# Fitting a minibinder to lysozyme

A glutamate stands out at this site on the target, lysozyme: in the starting model, its negative charge lies near both a lysine and an aspartate of a 76-residue minibinder.

Target sequence: MNIDKLREQLKIDEGIKYEIYNDHLGYPTFGIGHLITEKDPEYGKPIGTKISEDRVNEVFNSDVQLYINETKKIFSDLEFKPDLIQLVLVNMCFNMGAPRLTKFKKFIAAINDEQWAEASVEMMDSLWAKQVGSRAERLRDIVLQQAN

Starting binder: QPPEEDLPPSERMRRIFRERVGPFPDAKHMRAAARELLEIQGSPEAARRFLDEVEEEFPEDFIDVMRADLEELLAQ

This is the structural model for those sequences.
Amino acid sequence: MNIDKLREQLKIDEGIKYEIYNDHLGYPTFGIGHLITEKDPEYGKPIGTKISEDRVNEVFNSDVQLYINETKKIFSDLEFKPDLIQLVLVNMCFNMGAPRLTKFKKFIAAINDEQWAEASVEMMDSLWAKQVGSRAERLRDIVLQQAN
Amino acid sequence: QPPEEDLPPSERMRRIFRERVGPFPDAKHMRAAARELLEIQGSPEAARRFLDEVEEEFPEDFIDVMRADLEELLAQ
Repeated sequence: MNIDKLREQLKIDEGIKYEIYNDHLGYPTFGIGHLITEKDPEYGKPIGTKISEDRVNEVFNSDVQLYINETKKIFSDLEFKPDLIQLVLVNMCFNMGAPRLTKFKKFIAAINDEQWAEASVEMMDSLWAKQVGSRAERLRDIVLQQAN
Repeated sequence: QPPEEDLPPSERMRRIFRERVGPFPDAKHMRAAARELLEIQGSPEAARRFLDEVEEEFPEDFIDVMRADLEELLAQ
């Protein structure tokens, strides 16, 4: 999987900041959509605390590995799928999580059967697509392009 | 309405679920709410009982995902 390409896509979809800020729901956050937990050394530090580029990269690599592992619970052969399909699936898992992604039974079946046009239709026939708008459309276009 | 931190634990969680997080949050926000649920309820058993108590108050999908996130957190 191309982690650098995934990082650049997630920087666009999640944003990136080199300081602690409150996200739109009031959760302390930094980096590429990293919500601070009690396991983080940044826990309890004030809004505006600067975060180094190395630390942002460190937490991103950890977060993305978590979501790669979660995606493999749904798609055990993830690493053998087309490269751009791998990026789409992990991006979706990063966004909605494995518990919601696993409920997309028709989508999962279409991906596993390499029915890319059908998979693209199932992506857009979802509450997720309505919630995320252009993110879902961009990811759908990648899947649909695989059929060409 | 009183400040969130002044509410009893059960009411604080209902307010977090209903008003701050909402029924269809991103994965990171669901996971954050699961951590808050465990912290505010004080034990795995209390967190599970709370979800049982409120399961008819929120969409089934939201409660299913919250249970999954809670159990994933507890397995770490």

Every structure and every effect on binding described here is computed rather than measured. Each variant makes substitutions in the incumbent, the best binder design so far, and they carry forward only if the variant replaces it.

## Helix 2 and the loop before it

Q: What does K28S/R31F/R35H, all in binder helix 2, do?

A: It gives a much poorer predicted binder. Binder Lys28 originally forms a salt bridge with target Glu14 and rests against target Leu35. Binder Arg31 grazes target Leu66 and Tyr67, while binder Arg35 meets target Thr37. The variant cannot be placed reliably; losing the charge pair may contribute.

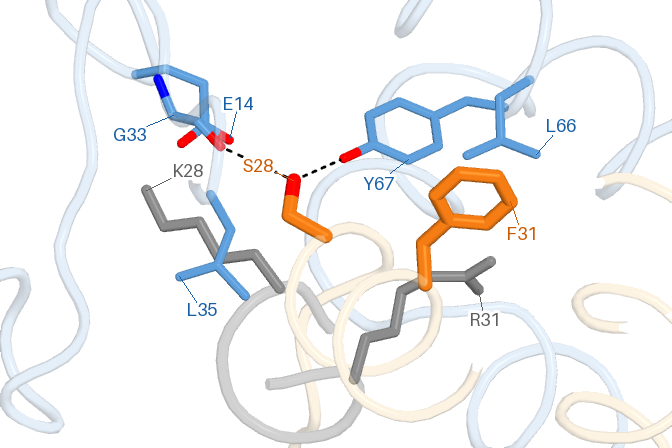
K28S and R31F near target Glu14, Leu35, Leu66 and Tyr67, with old side chains gray, new ones orange and target residues blue. Here and below, any dashes link polar atoms that lie close in one sampled model; the text counts only contacts that most of the models share.

Q: How does R31Y/D61S, spanning helices 2 and 4, fare?

A: This is a far poorer predicted binder, with no dependable placement. Binder Arg31 only brushes target Leu66 and Tyr67, as binder Asp61 does target Lys103, so the old contacts do not explain the drop.

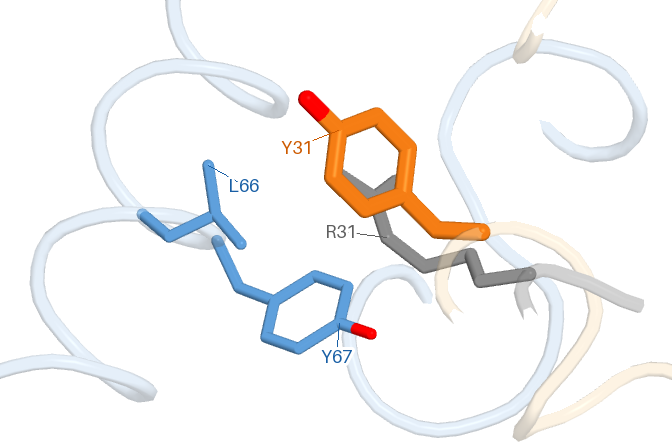
R31Y, laid onto the incumbent's pose, beside target Leu66 and Tyr67.

Q: What about P25L/K28R, in the loop and helix 2?

A: The result is a much poorer predicted binder. Binder Arg28 keeps the bridge to target Glu14 and adds contacts with target Gly33 and Phe94. Binder Leu25 lies against target Arg100, replacing proline's backbone hydrogen bond, and neighboring loop contacts shift. Extra contacts need not mean a better fit.

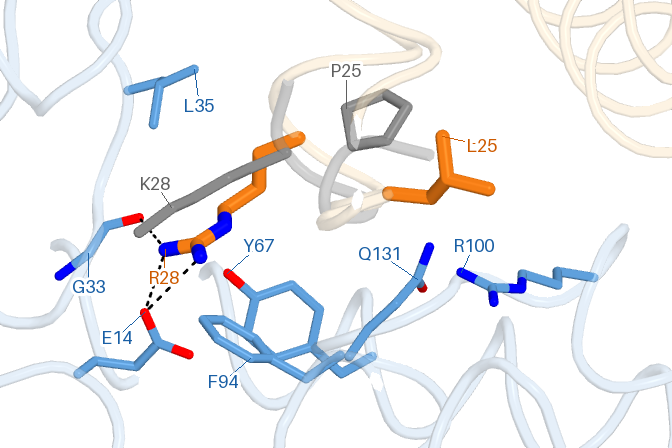
P25L/K28R among target Glu14, Gly33, Leu35, Phe94 and Arg100.

Q: What comes of smaller side chains in helices 2 and 4, A27G/D61S/V65A?

A: They make a far poorer predicted binder. Binder Gly27 keeps the backbone hydrogen bond to target Asn95 but loses alanine's contact with target Met96. Binder Ala65 scarcely reaches target Pro99 and Arg100, where valine nestles, and binder Ser61 has no lasting contact. Thinner packing and glycine's flexibility may both contribute.

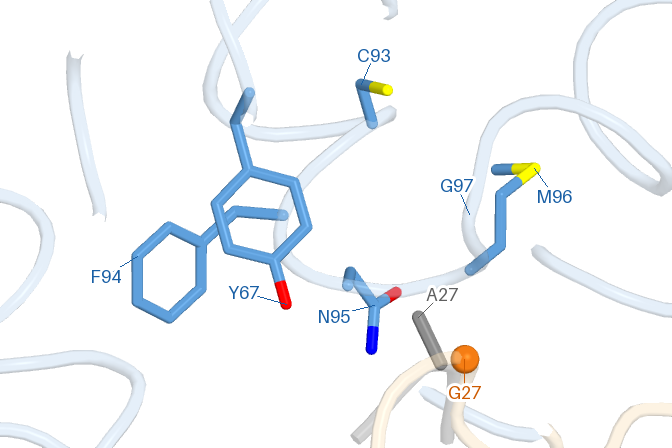
A27G beside target Phe94, Asn95 and Met96.

Q: How does R20Y/D26K, in helix 1 and the loop, compare?

A: It is a much poorer predicted binder. Binder Arg20 originally skims target Leu25 and Tyr27, and binder Asp26 hydrogen-bonds to target Asn95 near target Glu14. Lysine might seem to suit that acid, but the variant has no trustworthy pose, leaving the cause unresolved.

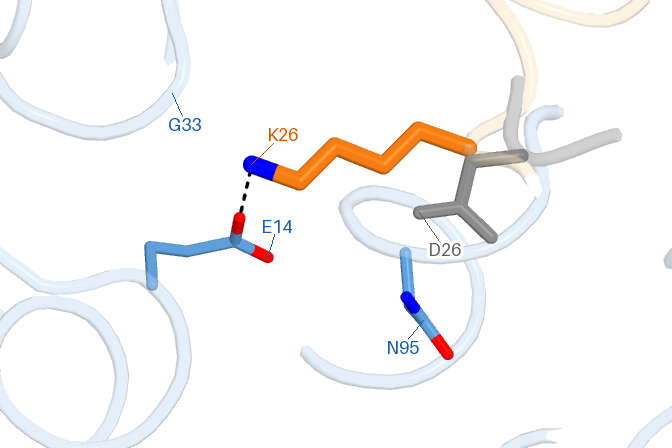
D26K near target Glu14, Gly33 and Asn95.

Q: What happens with A27S/E36H/D69T, across helices 2 and 4?

A: A poorer predicted binder results. Binder Ser27 adds hydrogen bonds to target Tyr67 and the backbone of target Phe94. Binder His36, however, gives up glutamate's hydrogen bond and packing with target Tyr27, possibly outweighing those gains. Binder position 69 still just grazes target Pro99.

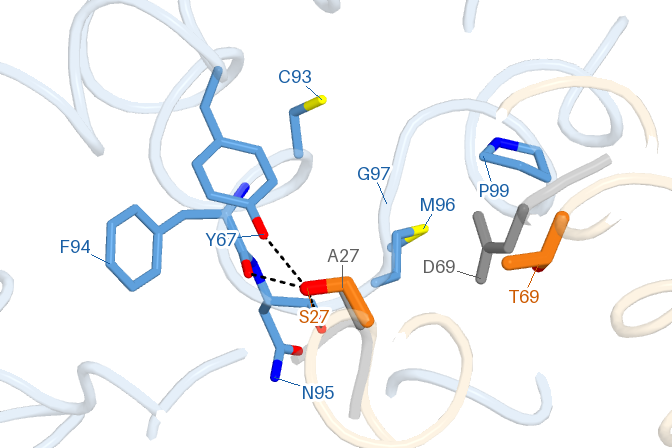
A27S and D69T with target Tyr67, Phe94, Asn95 and Pro99.

Q: And K28L/E36P/E39R, along helix 2?

A: This variant is a far poorer predicted binder and cannot be positioned confidently. It removes the binder side chains that bond to target Glu14 and Tyr27, whereas binder Glu39 has no steady contact to lose. Proline may also disrupt the helix.

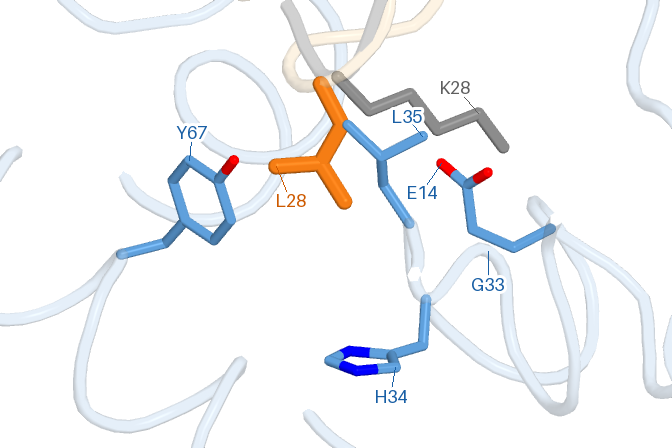
K28L near target Glu14, Gly33 and Leu35.

Q: What follows from F24V/A27L, in the loop and helix 2?

A: The pair yields a much poorer predicted binder, with an uncertain pose. Binder Phe24 originally leans on target Leu127 and Gln131, and binder Ala27 sits against target Asn95 and Met96. Valine may be too short for the first position, or leucine too bulky for the second.

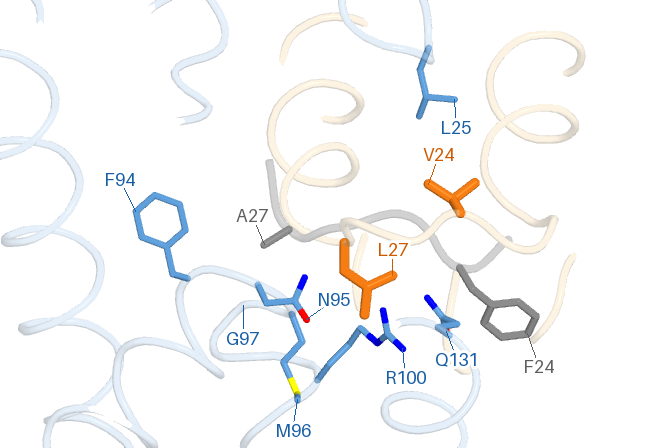
F24V/A27L, laid onto the incumbent's pose, near target Asn95, Met96, Arg100 and Gln131.

## Helix 4 and its neighbors

Q: What is the effect of D26P/D69Y/E72R, in the loop and helix 4?

A: It produces a better predicted binder, which becomes the incumbent. Binder Arg72 turns a like-charge encounter with target Glu70 into a salt bridge, although the reverse happens at target Lys73. Binder Tyr69 settles against target Pro99, which aspartate hardly reaches. Binder Pro26 surrenders the hydrogen bond to target Asn95 but removes a negative charge near target Glu14. Elsewhere, binder Asp61 gains a bridge to target Arg100. Charge matching and packing plausibly help, but no substitution is isolated.

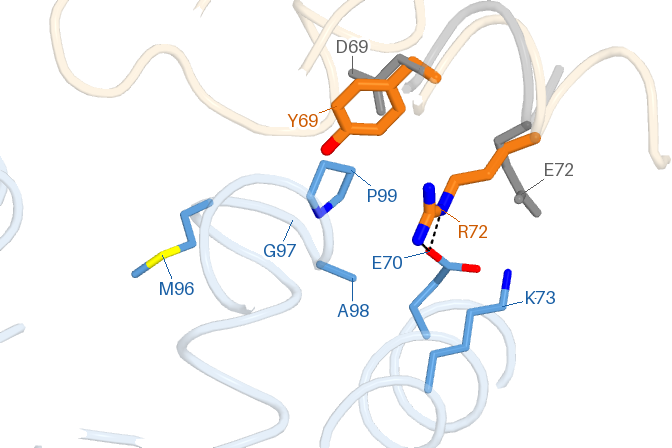
D69Y and E72R beside target Glu70, Lys73 and Pro99.

Q: From this incumbent, where does K28R/V65T, in helices 2 and 4, lead?

A: It leads to a poorer predicted binder. Binder Arg28 preserves the bridge to target Glu14, while binder Thr65 keeps valine's contact with target Arg100 but not Pro99. Helix 4 also loses packing against target Lys103 and Glu70. Either substitution could be responsible.

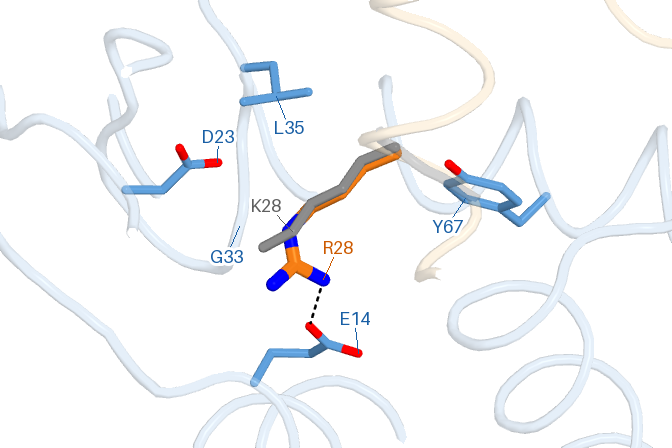
K28R with target Glu14, Gly33 and Leu35.

Q: How about K28R/A33I/D64E, in the same helices?

A: This is a poorer predicted binder. Binder Arg28 and Glu64 retain their respective bridges to target Glu14 and Lys103, and binder position 33 still only skims target Tyr27. The cost may be indirect: binder Phe24 loses its packing with target Met96 and Trp128, and binder Asp61 its bridge to target Arg100.

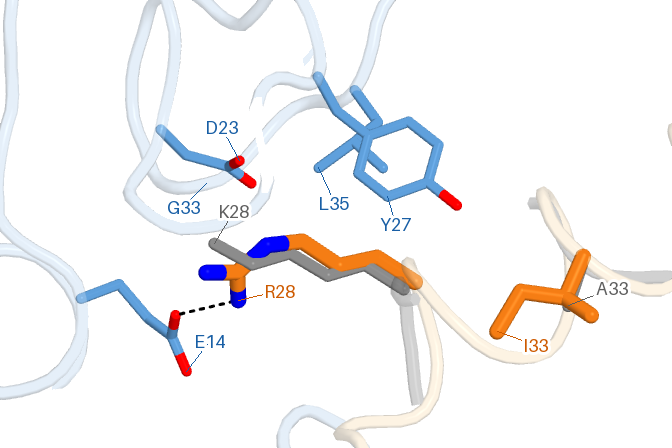
K28R and A33I near target Glu14, Tyr27 and Leu35.

Q: What does the combination P25L/K28R/V65T give?

A: It gives a poorer predicted binder. Binder Leu25 touches the target's own Leu25 and trades proline's packing against target Arg100 for a backbone hydrogen bond. Binder Arg28 still pairs with target Glu14, and binder Thr65 lets go of target Pro99. Binder Asp61 loses its hold on target Arg100 and Lys103, which may offset the loop's new contacts.

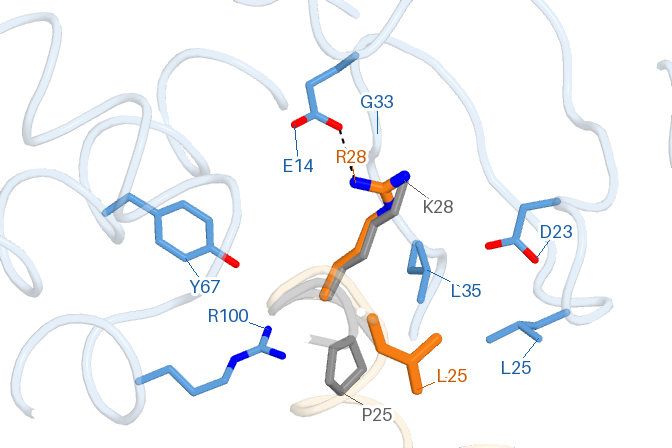
P25L and K28R among target Glu14, Leu25, Leu35 and Arg100.

## The loop and the flanking helices

Q: How does G22E/V65T, in the loop and helix 4, turn out?

A: It is a better predicted binder, and both substitutions join the incumbent. Binder Gly22 merely brushes target Arg100, whereas glutamate reaches out to hydrogen-bond with target Gln131. Binder Thr65 again contacts target Arg100 without Pro99. Since V65T also appears in poorer variants, the new hydrogen bond is an attractive explanation, though G22E is not tested alone.

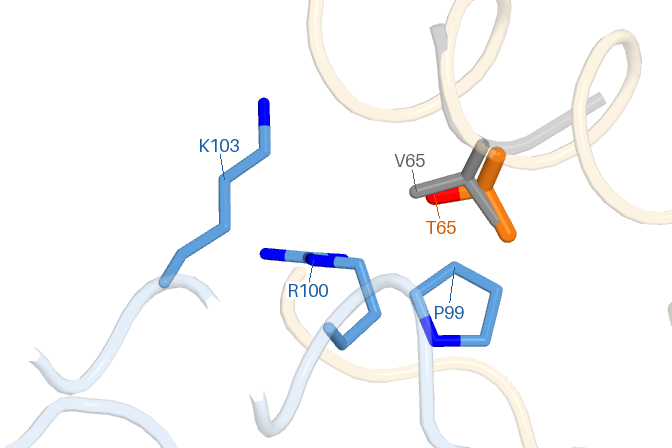
V65T beside target Pro99, Arg100 and Lys103.

Q: What about K28R/Q76E, in helix 2 and at the C-terminus?

A: The variant is a poorer predicted binder. Binder Arg28 now bridges to target Asp23 as well as Glu14, and binder Glu76 loses glutamine's faint contact with target Lys39. Binder His29 and Ala32 stop resting on target Tyr27, suggesting that the extra bridge comes at the expense of nearby packing.

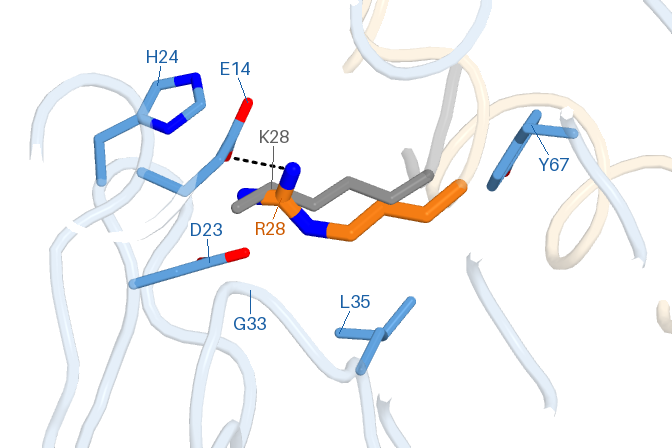
K28R near target Glu14, Asp23 and Leu35.

Q: How does P25L/A33I, in the loop and helix 2, perform?

A: It makes a much poorer predicted binder. Binder Leu25 gains a backbone hydrogen bond to target Arg100, but binder Pro23 loses its own, and binder Glu22 loses its bond to target Gln131. Binder position 33 remains marginal to target Tyr27, so a rearranged loop is a plausible cause.

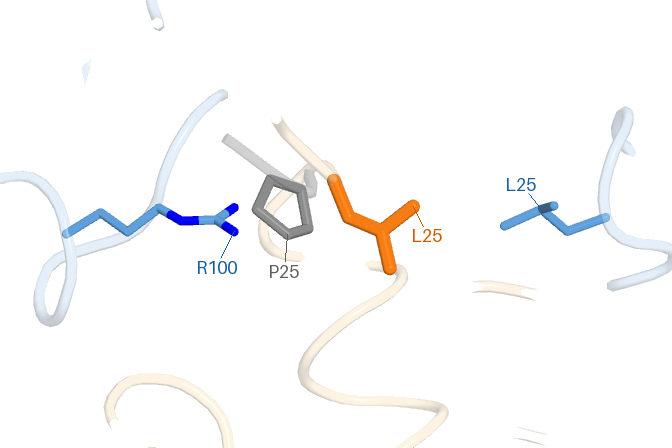
P25L with target Leu25 and Arg100.

Q: What does I16L/K28R, in helices 1 and 2, bring?

A: It brings a far poorer predicted binder. Neither side chain at binder position 16 steadily touches the target, and binder Arg28 meets target Glu14 and Leu35 just as lysine does. These contacts leave the drop unexplained.

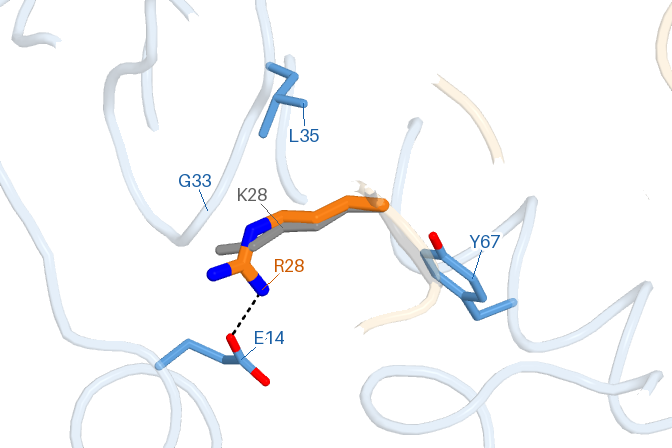
K28R beside target Glu14, Gly33, Leu35 and Tyr67.

## The whole interface

The best design carries G22E/D26P/V65T/D69Y/E72R and is a far better predicted binder than the start.

Final binder: QPPEEDLPPSERMRRIFRERVEPFPPAKHMRAAARELLEIQGSPEAARRFLDEVEEEFPEDFIDTMRAYLERLLAQ

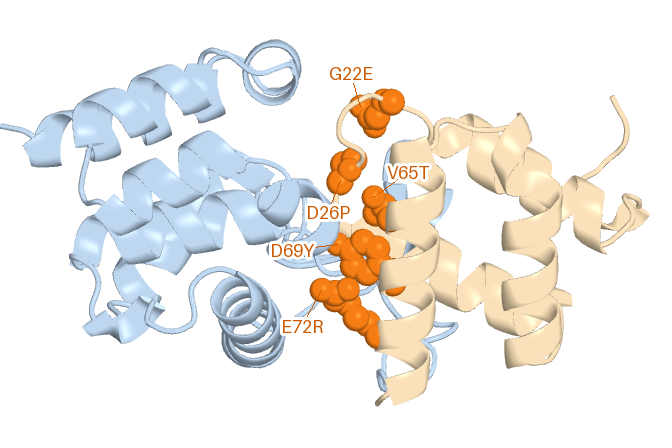
The final complex, with the target pale blue, the binder pale orange and side chains that differ from the start as orange spheres.

In helix 2, the predictions favor keeping binder Lys28 opposite target Glu14, a small Ala27 at the backbone of target Asn95, and polar His29 and Glu36 to hydrogen-bond with target Asp23 and Tyr27, respectively. In the loop, they favor binder Pro25 and Pro26, Glu22 reaching target Gln131, and aromatic Phe24 among target Met96, Phe104, Leu127 and Trp128.

Along helix 4, the favored pattern is complementary charge: binder Asp61, Asp64 and Arg72 face target Arg100, Lys103 and Glu70. Between them, binder Thr65 meets target Arg100, while the binder's small Ala68 and aromatic Tyr69 cover target Pro99.

The predictions discourage leucine at binder position 25, aromatic rings at 31, and replacing binder Ala27 or Lys28, even when arginine preserves the lysine's salt bridge. Because every variant combines substitutions, these preferences are patterns across variants rather than isolated effects.